The target is an SCP domain-containing protein from the snail Biomphalaria: MRNCGKLSDLPVWSLVLIVLFSRLGVSNSIELRRVLNVTSHRLVKRGTNGFSEEEKVAMVRAHNEARAKEGATDMLAMHWDDAIGSSAQAHADKCDFTHSTRSQRSNIGGHKVVGENLYYSTAKTVPKHALNAWYNEKKDYDFATTHCRLVCGHYTQIVWAKSYALGCGKKLCSTLTGAGAPRRNANYIVCQYGPAGNIIGDPMYIDGMACSECPPDRYCRESLCALEAFSRASYQSQLLVVCLLSVFVSLF

The site spans a strand rich in tyrosine and the neighboring helices and loops. The starting design, a 67-residue minibinder, has no reliable placement on it: MRIFYDNEAYEYYFKLYAKVQTAIENGDSEKAIELLENMTSEELRVYTHFKKQRLIHKLKGEDVMYI

Computed backbone of the complex, before any changes:
Amino acid sequence: MRNCGKLSDLPVWSLVLIVLFSRLGVSNSIELRRVLNVTSHRLVKRGTNGFSEEEKVAMVRAHNEARAKEGATDMLAMHWDDAIGSSAQAHADKCDFTHSTRSQRSNIGGHKVVGENLYYSTAKTVPKHALNAWYNEKKDYDFATTHCRLVCGHYTQIVWAKSYALGCGKKLCSTLTGAGAPRRNANYIVCQYGPAGNIIGDPMYIDGMACSECPPDRYCRESLCALEAFSRASYQSQLLVVCLLSVFVSLF
Amino acid sequence: MRIFYDNEAYEYYFKLYAKVQTAIENGDSEKAIELLENMTSEELRVYTHFKKQRLIHKLKGEDVMYI
Repeated sequence: MRNCGKLSDLPVWSLVLIVLFSRLGVSNSIELRRVLNVTSHRLVKRGTNGFSEEEKVAMVRAHNEARAKEGATDMLAMHWDDAIGSSAQAHADKCDFTHSTRSQRSNIGGHKVVGENLYYSTAKTVPKHALNAWYNEKKDYDFATTHCRLVCGHYTQIVWAKSYALGCGKKLCSTLTGAGAPRRNANYIVCQYGPAGNIIGDPMYIDGMACSECPPDRYCRESLCALEAFSRASYQSQLLVVCLLSVFVSLF
Repeated sequence: MRIFYDNEAYEYYFKLYAKVQTAIENGDSEKAIELLENMTSEELRVYTHFKKQRLIHKLKGEDVMYI
């Protein structure tokens, strides 16, 4: 780690500030994440109609829980990607129930193409309702023959082993077009996936012992090939604290 | 043997479904019949899938679709 996430950029007095933050009761990485998450959530809400930070965490967890249940040798853990989230939100804001064009889904967050799932409901809606509806297509998929009885593309994208970046947007559309007659007060949810899955001719994942074929830079965690062997929350919180201390120190 | 992994192909069929539903909801029976009668067997099969999905949700008191 060589910058805000790199320990080599932290002078000795940064260690003193870490101790001071510990004494001020901000040493617990979980507590610090809660404080920062609340602040970010307020700022994001004022600038968007999108996913709150809590909703982002829940949606990533929902995807990873679904992916872990597949029993795949090579299933990558997903993480939230803000560039993909912004792209998905821009599409949700259109309140048009059609897929983004290929060009609108190209070159997002460092991915050549992102995949896309759309959902709407006029009933009371939470984001997990969309995941459940898409994932329910699994009942039509026969893994042994690799055949779908009719439509499985939302399910296969959710469990696409090589897709590791997730971003979603949502909008309460006073009018939603593109689904027949206009829909009033529709909860519109858009999720995008990097890199795009559903490549014709490629398997969605390899069946077998979980994590037995993780890429070399990944570790097995909860049946998923993750970037870290330990709790991501603990490690990232410690790096975040160090980054914040570095910024704080620059003011002194 | 046709499997719809590709969202672009899936969207083509959903747009066809939406055209028929728009015609029905507007009371334009002639347009709806024309669209239905001109479907290929595959188009009709996928249309029936969307119709079934919509009907199941409607019976649950929901107005839900996904693509």

All structures and binding effects described here are computed, not measured.

## Round 1: E11S

E11 lies in the binder's first helix, with no established contacts. Does E11S represent an improvement in binding?

Prediction: Yes, an improvement, and it becomes the current lead. The binder settles into place, with S11 hydrogen-bonding to the backbone of target H99. Serine probably fits where the longer, charged glutamate cannot.

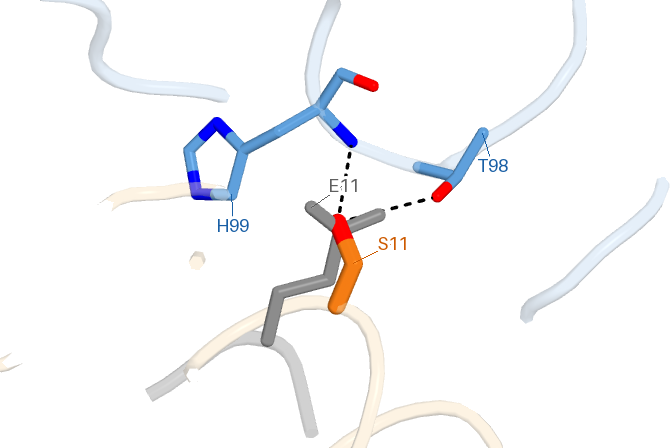
E11S, with the old side chain gray, the new one orange, and target T98 and H99 blue. These views use one predicted model apiece and draw its polar contacts as dashes; the text follows the consensus of the predictions, so the two can differ.

## Round 2: Y66S

Y66, on the binder's strand, rests against target Y119, A133, W134, E137 and H154. Is the binder improved by Y66S?

Prediction: It appears not; binding worsens, and the lead stands. No clear pose remains, suggesting that this lead relies on the ring's broad packing.

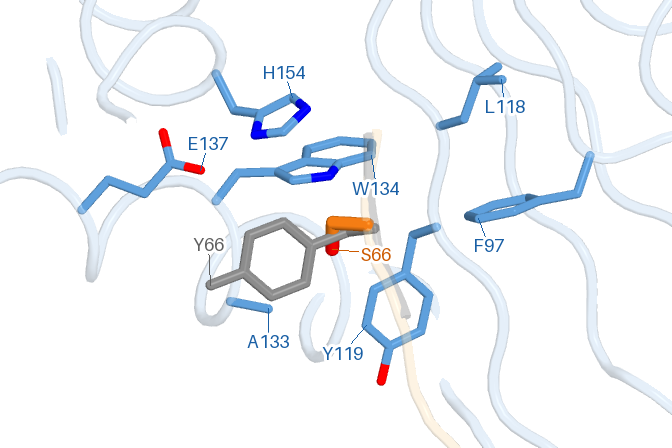
Y66S near target Y119, W134 and H154.

## Round 3: A18M/D63S

Binder A18 touches target A179, while binder D63 hydrogen-bonds to target Y120 and T122 and forms a salt bridge with R183. How does A18M/D63S affect binding strength?

Prediction: It decreases sharply, and both mutations are dropped. The binder loses its defined placement, perhaps through crowding by methionine or loss of the charge pair.

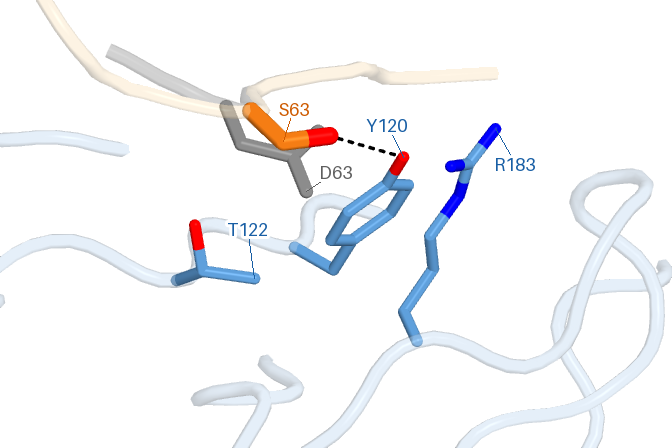
D63S beside target Y120, T122 and R183.

## Round 4: N7P/M65A

Binder N7 meets target H99 and R105, and binder M65 meets target F97 and Y120. Does N7P/M65A hold the target more tightly?

Prediction: Seemingly not; its grip stays similar, and the lead is unchanged. Both positions keep their partners. A65 retains the backbone hydrogen bond to target Y120, which may matter more than side-chain length.

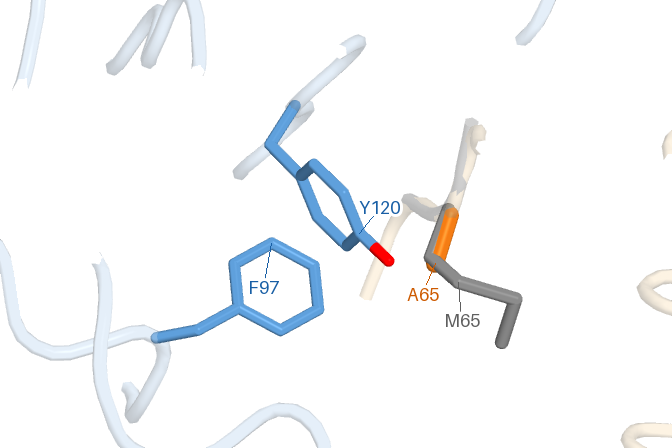
M65A beside target F97 and Y120.

## Round 5: R2W/H49Y/M65V

In the binder, R2 has no stable partner, H49 touches target V151, and M65 pairs with target Y120. Is R2W/H49Y/M65V an improvement or a regression?

Prediction: A large regression, so it is discarded. No dependable pose emerges to show which mutation is responsible.

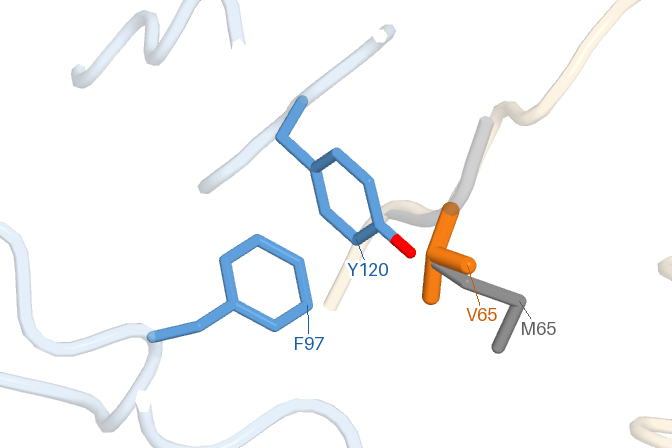
M65V beside target F97 and Y120.

## Round 6: F4D/V64A/M65Y

Binder F4 contacts target C152 and T156, while binder V64 and M65 together cover target F97 and Y119 to S121. Does F4D/V64A/M65Y improve binding?

Prediction: No, it is a severe regression and is not kept. The binder cannot be placed reliably. Putting a charge where phenylalanine packs could be costly, as could reshaping the strand.

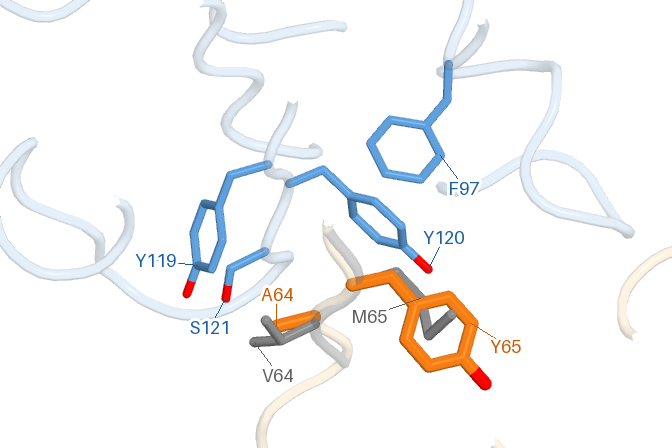
V64A/M65Y near target F97, Y119, Y120 and S121.

## Round 7: E8W/D63H/V64Y

In the binder, E8 hydrogen-bonds to the backbone of target R102, D63 pairs with target R183, and V64 touches target Y119 and S121. Is the binder improved by E8W/D63H/V64Y?

Prediction: It appears not; binding worsens greatly, and the lead stays. The pose becomes uncertain, possibly from lost polar bonds or added bulk.

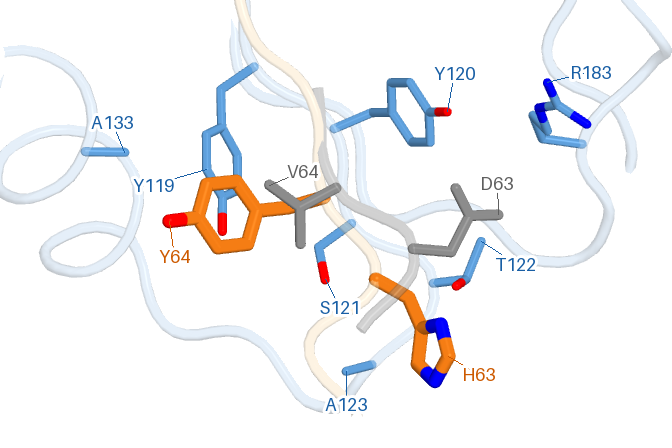
D63H/V64Y near target Y119, Y120, S121 and R183.

## Round 8: T22D

T22, in the binder's first helix, hydrogen-bonds to the backbone of target G180. What is the impact of T22D on binding strength?

Prediction: It increases, giving a new lead. D22 only grazes target G180 and A181, and binder E25 loses its salt bridge to target R183, but binder F4 gains target N198 and I199. The local contacts do not explain the gain; a shift in seating might.

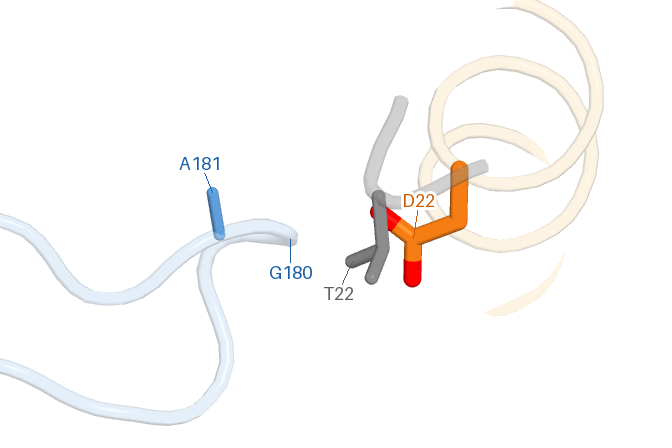
T22D beside target G180 and A181.

## Round 9: I3Y/N7P/E37K

In the binder, I3 touches target Y141, H147 and C148, N7 meets target H99 and R105, and E37 has no lasting contact. Does I3Y/N7P/E37K hold on more tightly?

Prediction: Seemingly yes, and all three carry forward. Y3 now lies against target N198 and I199, binder R2 pairs backbones with target I200, and binder F4 reaches target W160. P7 keeps the same partners and K37 has none. The relocated N-terminus plausibly helps, though no mutation can be credited alone.

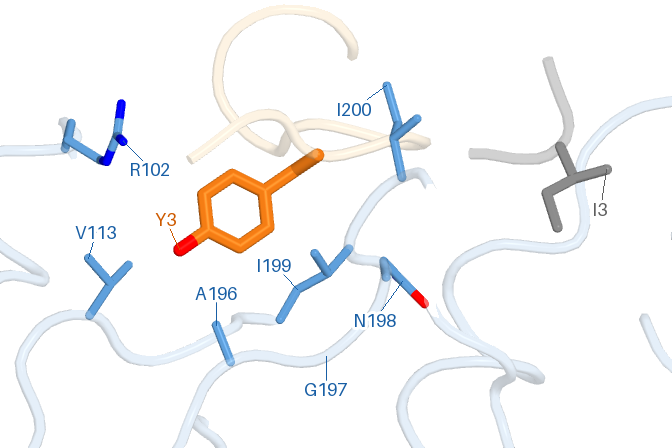
I3Y near target R102, N198 and I199, with the old binder laid onto the new pose.

## Round 10: Y66S

Binder Y66 still sits among target Y119, A133, W134, E137 and H154. Is Y66S an improvement or a regression over the current lead?

Prediction: A large regression, so tyrosine stays. S66 hydrogen-bonds to target W134, while binder R45 lets go of target L150. Here the new bond apparently cannot offset the lost packing.

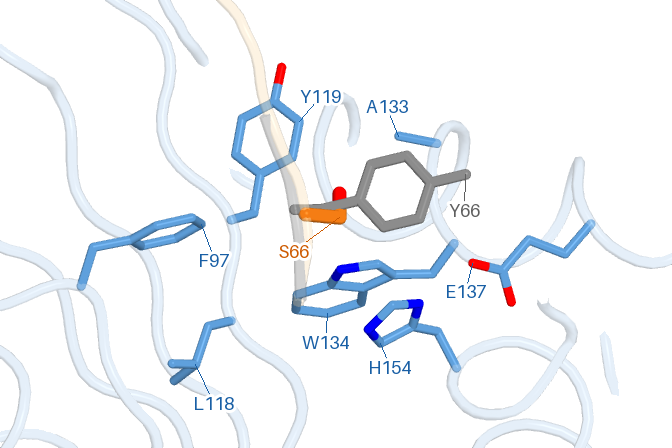
Y66S near target Y119, W134 and E137.

## Round 11: F50Y/L59A

F50 and L59, in the binder's third helix, make no persistent target contact. Does F50Y/L59A represent an improvement in binding?

Prediction: Yes, and it becomes the current lead. Neither new residue engages the target, but binder Y5 trades target C148 and C152 for hydrogen bonds to H99 and H154. The benefit is probably indirect.

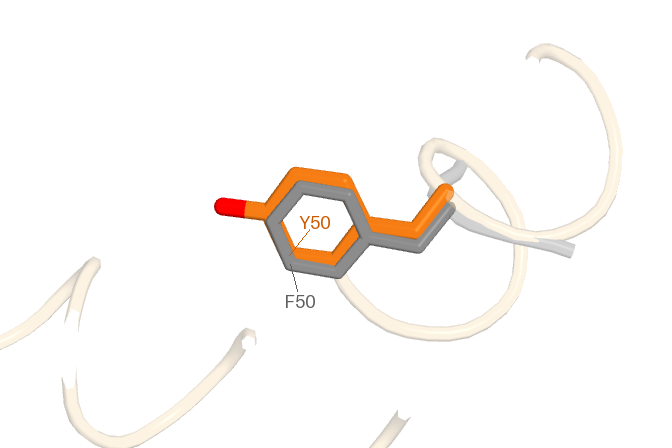
F50Y, with no target residue close enough to draw.

## Round 12: V46I/Y66S

Binder V46 touches target V151, and binder Y66 covers the patch around target W134. Is the binder improved by V46I/Y66S?

Prediction: It appears not; binding is about the same, and the lead stands. I46 keeps its partner, S66 bonds to target W134, and binder R45 and I67 gain target R149 and H99, respectively. The ring's value seems to depend on context, with either V46I or the newer lead compensating.

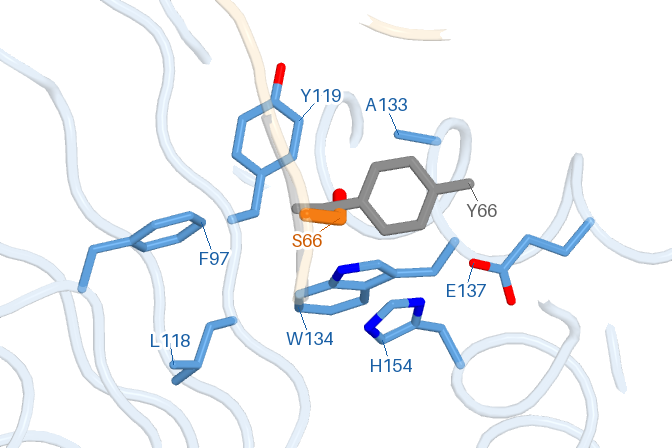
Y66S near target A133, W134 and H154.

## Round 13: D6N/F14Y/Y66R

In the binder, D6 forms a salt bridge with target R102, F14 touches target F97 and A179, and Y66 lies by target W134. How does D6N/F14Y/Y66R affect binding strength?

Prediction: It falls steeply, and none is kept. R66 gains a salt bridge to target E137 and Y14 a hydrogen bond to target A179, but N6 disengages. Losing the R102 pairing, or confining arginine among aromatic residues, may outweigh those gains.

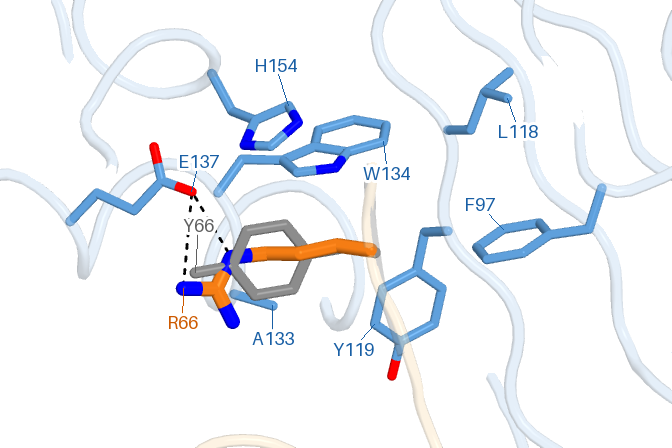
Y66R near target Y119, W134 and E137.

## Round 14: H49Y

H49, in the binder's third helix, rests on target E137, L150 and V151. Does H49Y hold the target more tightly?

Prediction: Seemingly not; its grip stays similar, so histidine remains. Y49 adds a hydrogen bond to target E137, but binder Y66 loses target E137 and H154. The effects may cancel.

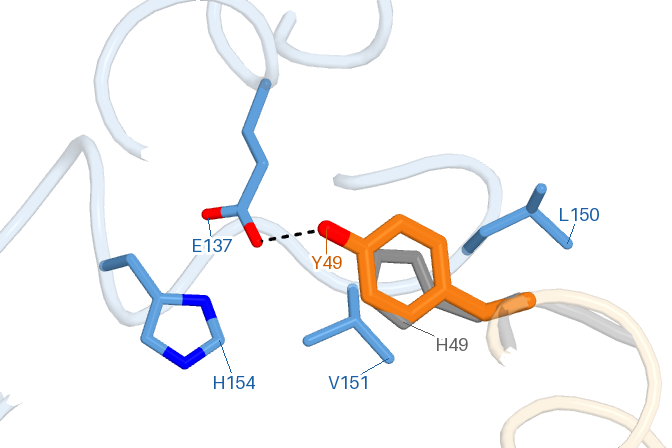
H49Y beside target E137, L150, V151 and H154.

## Round 15: P7T

P7 begins the binder's first helix, against target H99 and R105. Is P7T an improvement or a regression?

Prediction: A large regression, so proline stays. T7 adds a hydrogen bond to target R105, yet binder E8 loses packing against target T101 and R102, and binder F4 against target I199. Threonine's branching near the backbone may disturb this junction in a way that proline and asparagine do not.

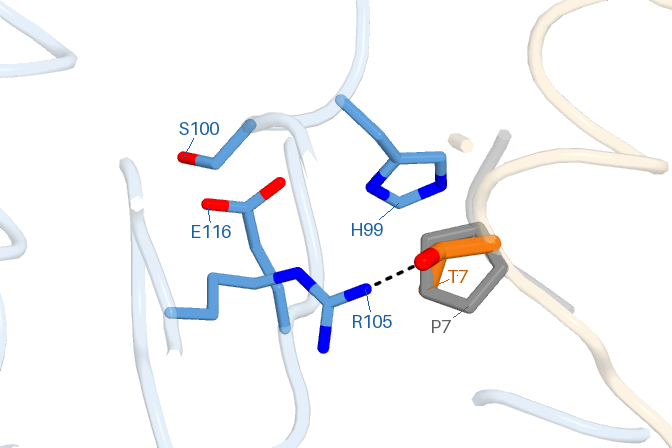
P7T beside target H99 and R105.

## What does this target want from a binder?

The best design carries I3Y/N7P/E11S/T22D/E37K/F50Y/L59A and is predicted to bind far better than the start: MRYFYDPEAYSYYFKLYAKVQDAIENGDSEKAIELLKNMTSEELRVYTHYKKQRLIHKAKGEDVMYI

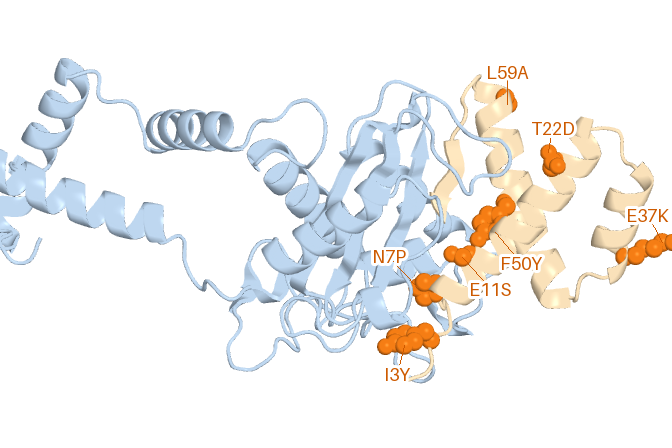
The final complex, with the target pale blue, the binder pale orange, and side chains that differ from the start as orange spheres.

The predictions favor a binder that pairs backbones with the target at both ends. At the N-terminus, aromatic Y3 and F4 cover target N198 and I199, Y5 hydrogen-bonds to target H99 and H154, and acidic D6 meets target R102. At the C-terminus, a largely hydrophobic strand runs along target L118 to S121, with acidic D63 facing target R183. Tyrosine is the safest choice at binder position 66, although serine is tolerated in one setting.

Between those ends, the predictions favor a small serine at 11, aspartate over threonine at 22, and proline over threonine at 7, with binder V46 and H49 resting on target V151. They argue against combinations that remove F4, D6 or D63 or add bulk to the strand, though those effects are not isolated. An extra hydrogen bond is not expected to help when it costs packing elsewhere.